# Fitting a nanobody to a glycine-rich surface

How does a binder grip a surface with few large side chains to hold? This site, on a carboxypeptidase regulatory-like domain-containing protein from Gemmatimonas, combines strands rich in glycine and other small residues with loops bearing proline and leucine. A partner must reconcile the geometry of hydrogen bonds with the fit of nonpolar surfaces.

The target sequence, possibly one domain of the protein: MSATDSSGGSQDYFARIRGTVTRADGASTARAGIGVSCTGSDDQPFGVTADADANGRFEVDLNIPPVFRPLEGPVFACRVLTPYNGLPLVEKTVVIPVGTGTRPVTEVALVIP

The starting nanobody (VHH): QVQLQESGGGLVQAGGSLRLSCAVSGITSSISMLYWYRQAPGKQRELVAIIIGRDNTSYADSAKGRFTISRDNTKNTVYLQMDNLKPEDTAVYYCNAETFFASYWGQGTQVTVSS

Backbone model:
Amino acid sequence: MSATDSSGGSQDYFARIRGTVTRADGASTARAGIGVSCTGSDDQPFGVTADADANGRFEVDLNIPPVFRPLEGPVFACRVLTPYNGLPLVEKTVVIPVGTGTRPVTEVALVIP
Amino acid sequence: QVQLQESGGGLVQAGGSLRLSCAVSGITSSISMLYWYRQAPGKQRELVAIIIGRDNTSYADSAKGRFTISRDNTKNTVYLQMDNLKPEDTAVYYCNAETFFASYWGQGTQVTVSS
Repeated sequence: MSATDSSGGSQDYFARIRGTVTRADGASTARAGIGVSCTGSDDQPFGVTADADANGRFEVDLNIPPVFRPLEGPVFACRVLTPYNGLPLVEKTVVIPVGTGTRPVTEVALVIP
Repeated sequence: QVQLQESGGGLVQAGGSLRLSCAVSGITSSISMLYWYRQAPGKQRELVAIIIGRDNTSYADSAKGRFTISRDNTKNTVYLQMDNLKPEDTAVYYCNAETFFASYWGQGTQVTVSS
């Protein structure tokens, strides 16, 4: 029947978020916990975590199964957060592009005041 | 289907203690982030405590030194130990769990601290 039957929703999406967490007072952020909470067009958040290294750098790969539907782009909206300095959480919202044969990288910097 | 059920709330005198539990059932994936929120009448919901991964915890200033979040992964349960309770801690307390597949909320448990 239809020649327009899409198979795009059956494939994984790939992305990487990386960045830094730093303190305004210059103190170490080694092993600071980083949370990443993302949503797409279905408004169903999913979450992953990472730890900052000795230099306050972190990286997380996102291998996103097709049950999570992206926003147009295709992109996901992600909260990148750390409880390291207590509440309120230090966080940023970023829009991350995703790929199906590539792994786009989004840079983010968290600064603990 | 995933369900979160808070328990352990109630009426307590100032200076007393309560232990809230949030039992997570029907889940098939690891819980990445666990939160306790509270909402007092006429106020916005506020984050009280968070645990990320195994042991990265943080607390609101109003809760530090009095409240402790913990998790028991063998029971899929998160706890909030609340000590030295004050009337301003009166609120409905909600747990929130995030997994790789979704975020889930409980229905809340009432904590009332009388002076």

Every structure and binding outcome here is a computational prediction, not a measurement. Numbering runs sequentially along each chain and follows no antibody scheme. Target residues are labelled as such, and all others belong to the nanobody. Each variant is built from and compared with the baseline, the best design so far.

## 1. F101M and A102G

In CDR3, F101 rests against target F68, and A102 forms a backbone hydrogen bond with target P45. With F101M and A102G, predicted binding goes up sharply, and this variant becomes the baseline.

M101 lies against target P65, G102 only grazes the surface, and E98 gains contact with target F46. A flexible methionine beside a glycine may let the loop settle better, though their contributions cannot be separated.

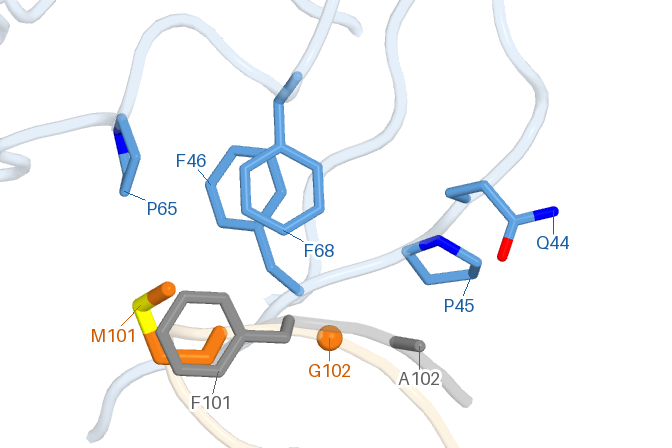
F101M and A102G near target P45, F46, P65 and F68, with old side chains gray, new ones orange and target residues blue. These views use one predicted model apiece and draw its polar contacts as dashes; the text counts only contacts that most of the models share.

## 2. N56E and G102F

N56, in CDR2, touches target G33 and hydrogen-bonds to its backbone, while G102 skims target P45, F46 and F68. N56E with G102F appears strongly detrimental to predicted binding, and both are dropped.

The model finds no reliable placement for this variant. A ring at 102 might crowd the loop, or glutamate might be repelled by target D51.

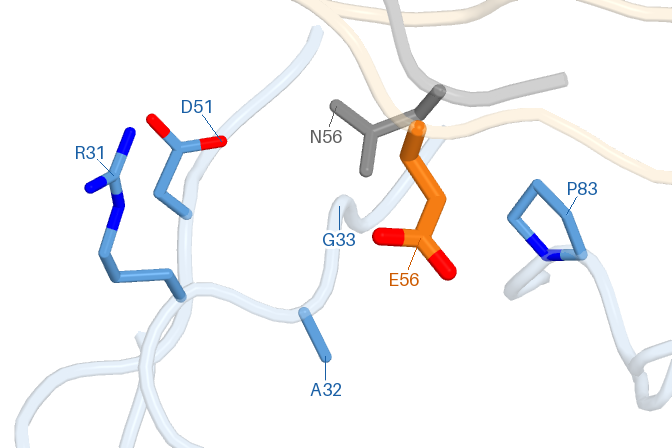
N56E beside target R31, G33 and D51.

## 3. I50F, S58Y and Y59M

In CDR2, I50 touches target L89, S58 hydrogen-bonds to the backbone of target P83, G86 and L87, and Y59 brushes that same loop. The I50F, S58Y, Y59M variant is predicted to bind worse, so the baseline stands.

F50 adds target L81 and P83, but Y58 trades its hydrogen bonds for contact with target L89, and M59 loses touch. Framework L47 also leaves target L87. The added bulk may prevent a close approach.

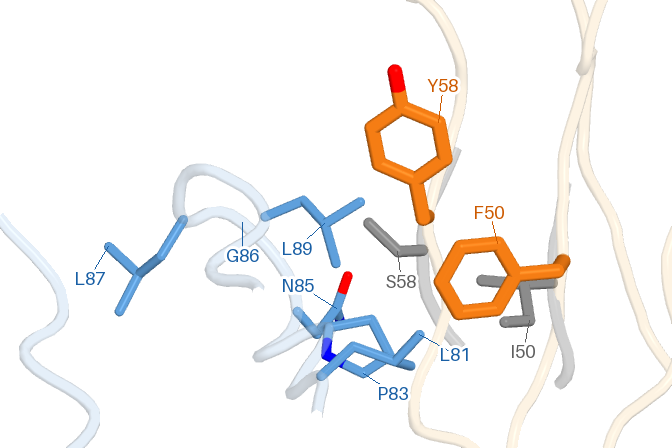
S58Y and I50F near target L81, P83, L87 and L89.

## 4. I50Y, F100L and G102F

I50 meets target L89, F100 touches target V48 and bonds backbone to backbone with target G47, and G102 makes only glancing contact. The computed verdict on I50Y, F100L and G102F is greatly reduced binding, and none is kept.

Again no trustworthy arrangement emerges. G102F is common to both such variants, making it a suspect.

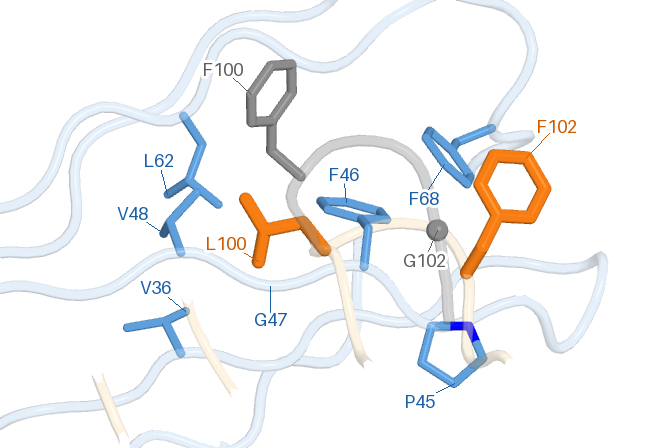
F100L and G102F near target P45, F46, V48 and F68, with the variant laid onto the earlier design's pose.

## 5. F100V and S103Q

F100 sits against target V48, and S103 against target P45. Their backbones hydrogen-bond to target G47 and P45, respectively. With F100V and S103Q, modelled binding stays put, as does the baseline.

V100 gives up target V48, but both hydrogen bonds survive. Main-chain bonds can tolerate different side chains, which probably explains the indifference.

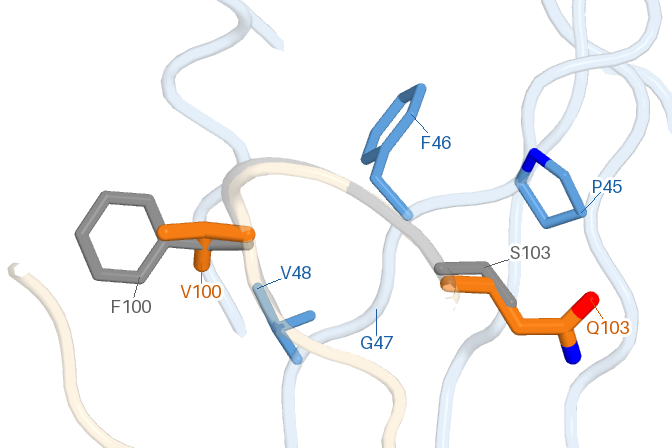
F100V and S103Q along target P45 to V48.

## 6. S32N and G102Y

S32, in CDR1, hydrogen-bonds to the backbone of target G47 and touches target V48, while G102 lies at the interface's fringe. S32N with G102Y appears highly detrimental to computed binding and is discarded.

N32 keeps the bond and shifts toward target T49. Y102 makes little contact, and E98 stops nestling against target F46 and G47. A ring at 102 may again be disturbing CDR3, although S32N could contribute.

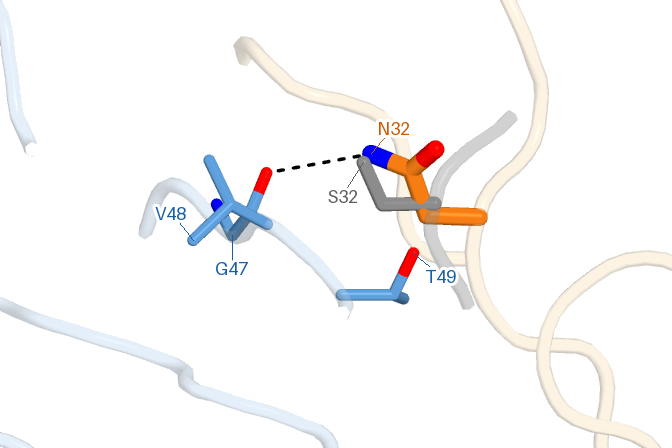
S32N beside target G47, V48 and T49.

## 7. I52L and G53R

In CDR2, I52 contacts target G35, T49, L81 and P83, and G53 just reaches target T49. The I52L, G53R variant is expected to bind better and becomes the baseline.

L52 covers target G33, I34 and P83, and R53 hydrogen-bonds to target T49. M33 gains target L81, and T57 forms a backbone bond with target N85. The benefit may come from the new polar contact or from CDR2 resettling as a whole.

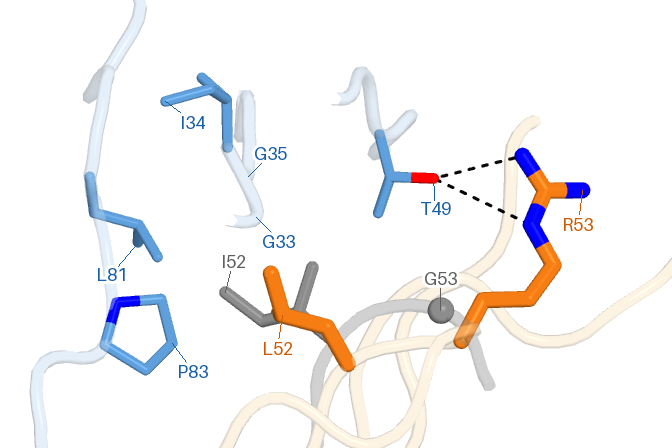
I52L and G53R near target G33, I34, T49 and P83.

## 8. R54G and F100T

R54 forms a salt bridge with target D51, and F100 holds target G47 through its backbone. The verdict on R54G and F100T is essentially unchanged predicted binding, so neither is adopted.

G54 loses contact, while T100 preserves the backbone bond. The salt bridge seems dispensable, perhaps because water competes well for surface charges.

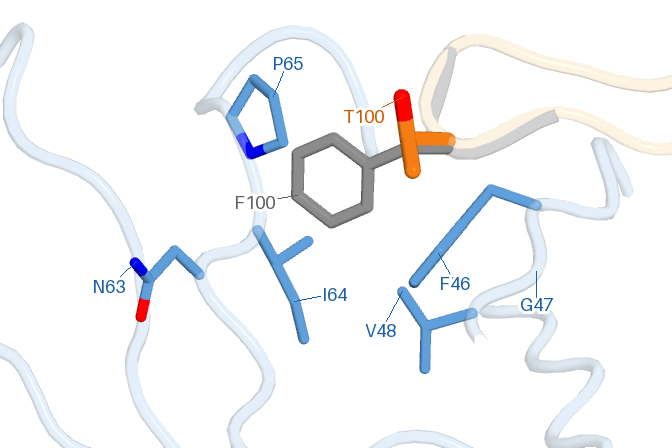
F100T near target F46, G47, V48 and P65.

## 9. E98T and S103M

In CDR3, E98 hydrogen-bonds to target S37 and the backbone of target G47, and touches target F46. S103 pairs with target P45. With E98T and S103M, computed binding holds roughly level, and the baseline stays.

T98 retains only target F46, which F100 now also touches, and M103 behaves like serine. Nonpolar contact may offset the lost hydrogen bonds.

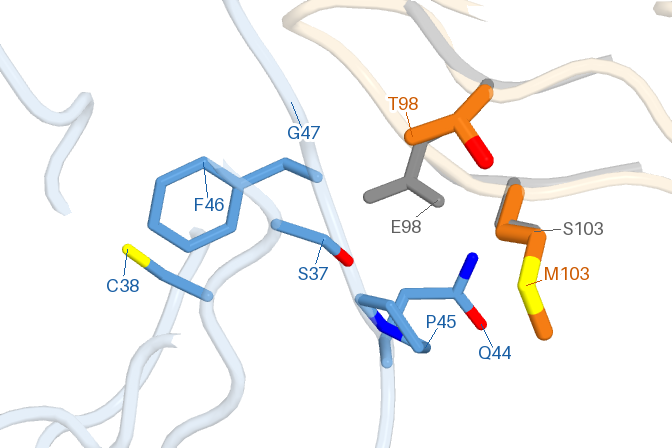
E98T and S103M near target S37, P45, F46 and G47.

## 10. R54N and E98D

R54 pairs with target D51, and E98 spans target S37, F46 and G47. R54N with E98D appears detrimental to predicted binding, and both are set aside.

N54 hydrogen-bonds to target D51 and the backbone of target R31. D98 reaches only target S37, and M33 loses target L81. Aspartate may bring a charge into the interface without the contact with target F46 that glutamate and threonine both offer.

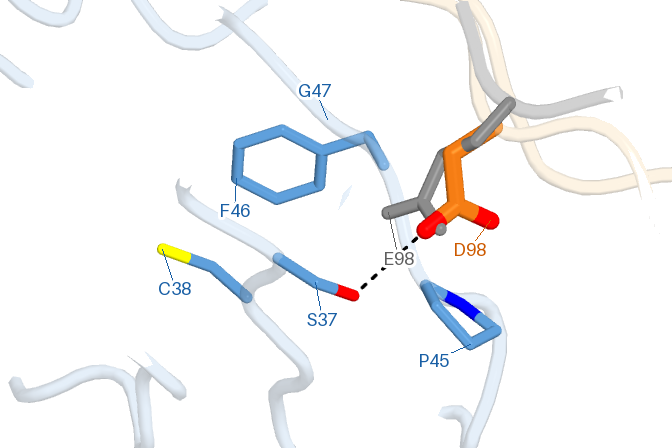
E98D near target S37, F46 and G47.

## 11. Y35F and L52I

Y35, in CDR1, lightly brushes target R79 and L81, while L52 covers target G33, I34 and P83. The Y35F, L52I variant probably binds about equally in the model, leaving the baseline in place.

F35 makes no lasting contact. I52 keeps leucine's partners and adds target T49. Either isomer seems to fit, hinting that G53R mattered more in variant 7.

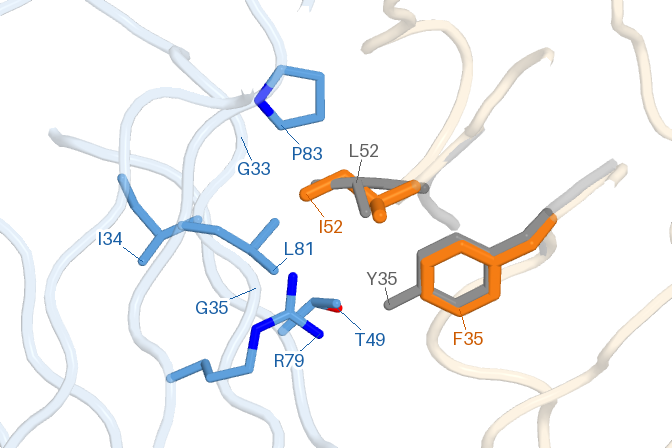
L52I and Y35F near target G33, I34, R79, L81 and P83.

## 12. L52F and Y59H

L52 lies over target G33, I34 and P83, and Y59 makes backbone bonds with target N85 and L87. The predicted verdict on L52F and Y59H is much reduced binding, and neither is retained.

F52 touches more of the target, but H59 loses the backbone bonds, M33 leaves target S37, and I50 leaves target L89. The ring may wedge its neighbours away.

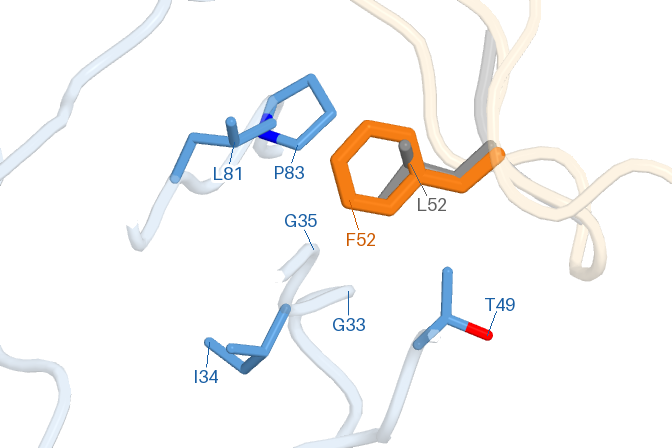
L52F near target G33, I34, G35, T49, L81 and P83.

## 13. S58D, G102R and S103A

S58 hydrogen-bonds to the backbone of target Y84, N85 and G86. G102 skims target P45, F46 and F68, and S103 pairs with target P45. With S58D, G102R and S103A, modelled binding falls steeply, so the baseline remains.

All three positions keep their contacts, though M33 loses target L81. The contacts explain little. Burying aspartate could be costly, or 102 may need glycine's backbone freedom.

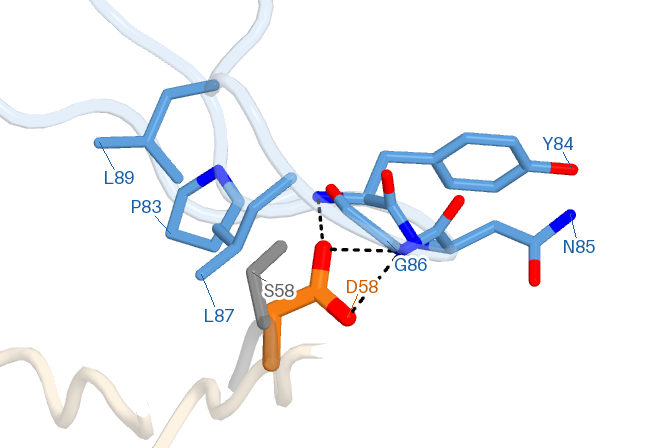
S58D beside target P83, Y84, N85 and G86.

## 14. S32A and F100H

S32 touches target V48, and both it and F100 hydrogen-bond to the backbone of target G47. S32A with F100H appears inconsequential for predicted binding and is not carried forward.

A32 loses its bond but still touches target V48, and H100 keeps the main-chain link. Small size may matter more at 32 than the hydroxyl does.

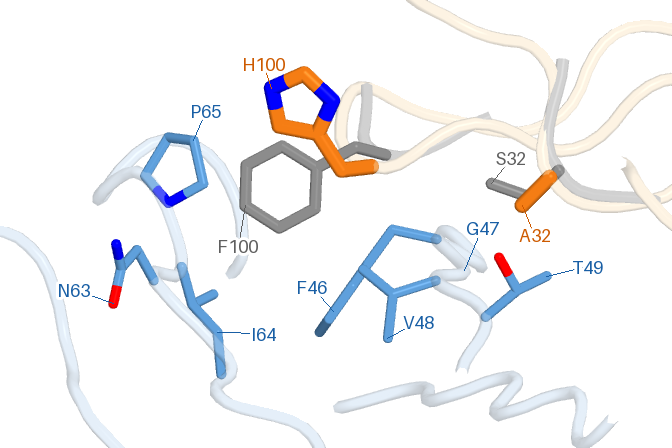
F100H and S32A near target G47, V48 and T49.

## 15. R53M, S58G and F100R

R53 hydrogen-bonds to target T49, S58 to the backbone of target Y84 through G86, and F100 to that of target G47. The R53M, S58G, F100R variant is predicted to bind better and takes over as the baseline.

M53 and G58 make only faint contact, R100 keeps the backbone bond, and T57 and Y59 release target N85. These contacts do not explain the gain. Glycine might relieve crowding, or arginine might suit an acidic target, but no change is isolated.

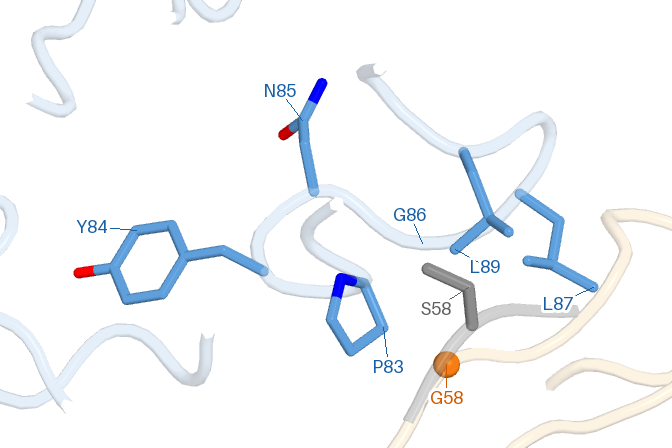
S58G beside target P83, G86 and L87.

## 16. Y35E, N56L and Y59V

Y35 grazes target R79 and L81. N56 touches target G33 and hydrogen-bonds to the backbone of target R31, while Y59 makes a backbone bond with target L87. The computed verdict on Y35E, N56L and Y59V is reduced binding, and all are dropped.

E35 finds no stable partner, L56 touches target A32 and G33 without bonding, and V59 loses its bond. M33 leaves target S37, G47 and L81, suggesting a broader loosening.

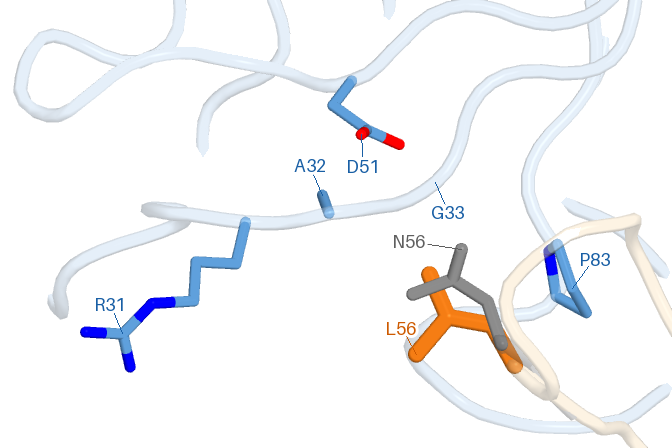
N56L near target R31, A32 and G33.

## 17. S32W and S103V

S32 sits against target V48 and bonds to target G47, and S103 pairs with target P45. With S32W and S103V, predicted binding goes down, so the baseline holds.

V103 preserves serine's contacts, but W32 has no consistent partner, and M33 loses target S37 and L81. Tryptophan is plausibly too large for a spot that accepts serine or alanine.

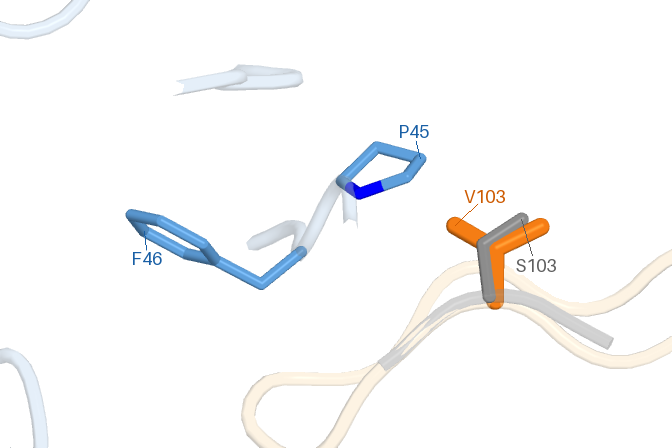
S103V beside target P45 and F46.

## 18. I50F and R100Q

I50 contacts target P83 and L89, and R100 holds the backbone of target G47. I50F with R100Q appears detrimental to modelled binding, and neither is kept.

Q100 retains the bond and touches target V48. F50 reaches target L81, as in variant 3, while M33 loses it. The ring may displace methionine, although removing arginine's charge could also matter.

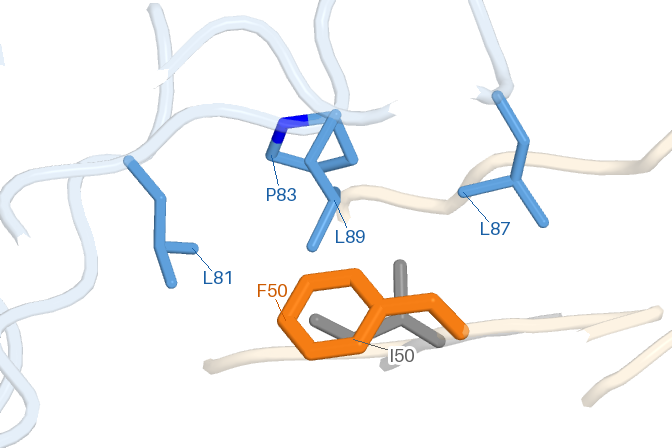
I50F near target L81, P83, L87 and L89.

## 19. N56T and S103G

N56 bonds to the backbone of target R31 and touches target G33, and S103 pairs with target P45. The N56T, S103G variant is expected to bind about equally, so the baseline is unchanged.

T56 bonds to the backbone of target G33 instead and touches target P83, while G103 keeps its main-chain bond. Both replacements seem able to do the essential job.

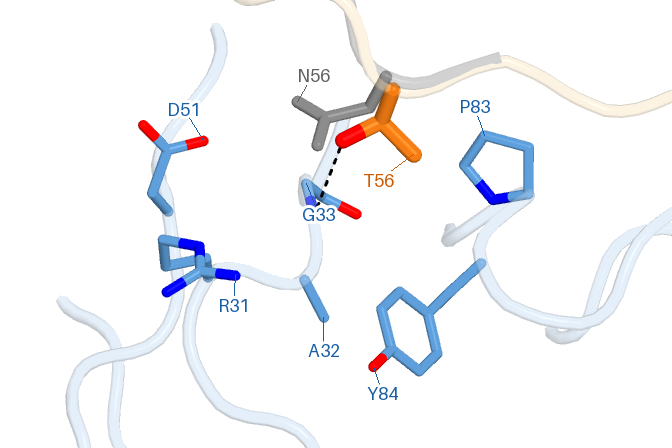
N56T near target R31, G33 and P83.

## The resulting design

Variant 15 is the best overall, carrying I52L, G53M, S58G, F100R, F101M and A102G relative to the start. It is predicted to bind far better than the starting nanobody, with a confidently modelled interface.

Its sequence: QVQLQESGGGLVQAGGSLRLSCAVSGITSSISMLYWYRQAPGKQRELVAIILMRDNTGYADSAKGRFTISRDNTKNTVYLQMDNLKPEDTAVYYCNAETRMGSYWGQGTQVTVSS

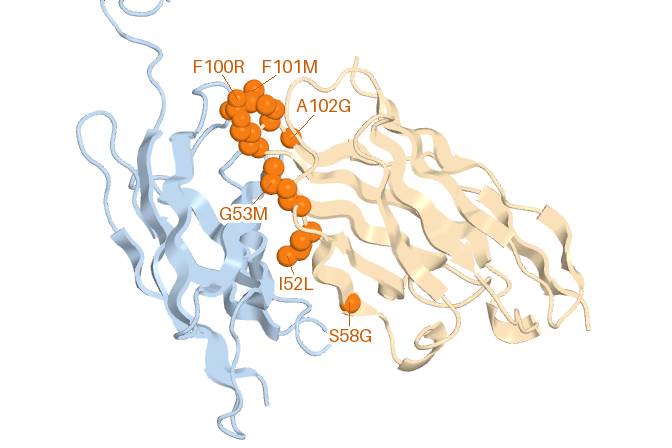
The whole final complex, with the target pale blue, the binder pale orange and side chains that differ from the start as orange spheres.

## What this target wants

The predictions favor a CDR3 that pairs backbone to backbone with the target: T99 and R100 with target G47, and S103 with target P45. Positions 100 and 103 accept varied side chains. The favored loop has methionine at 101 against target P65, glycine at 102, and glutamate or threonine at 98 against target F46.

They also favor aliphatic side chains across the face. M33 lies over target G35, S37 and L81, L47 and I50 meet target L89, and leucine or isoleucine at 52 covers target G33, I34 and P83. Around these, the preference is for small residues at 32 and 58, asparagine or threonine at 56, and tyrosine at 59. The salt bridge from R54 to target D51 looks optional.

The predictions disfavor aromatic rings at 50 and 52, large residues at 32, 58 and 102, and aspartate at 58 or 98. Because changes always came in groups, these assignments remain inferences. The recurring lesson is that a side chain that adds contacts of its own can cost its neighbours theirs.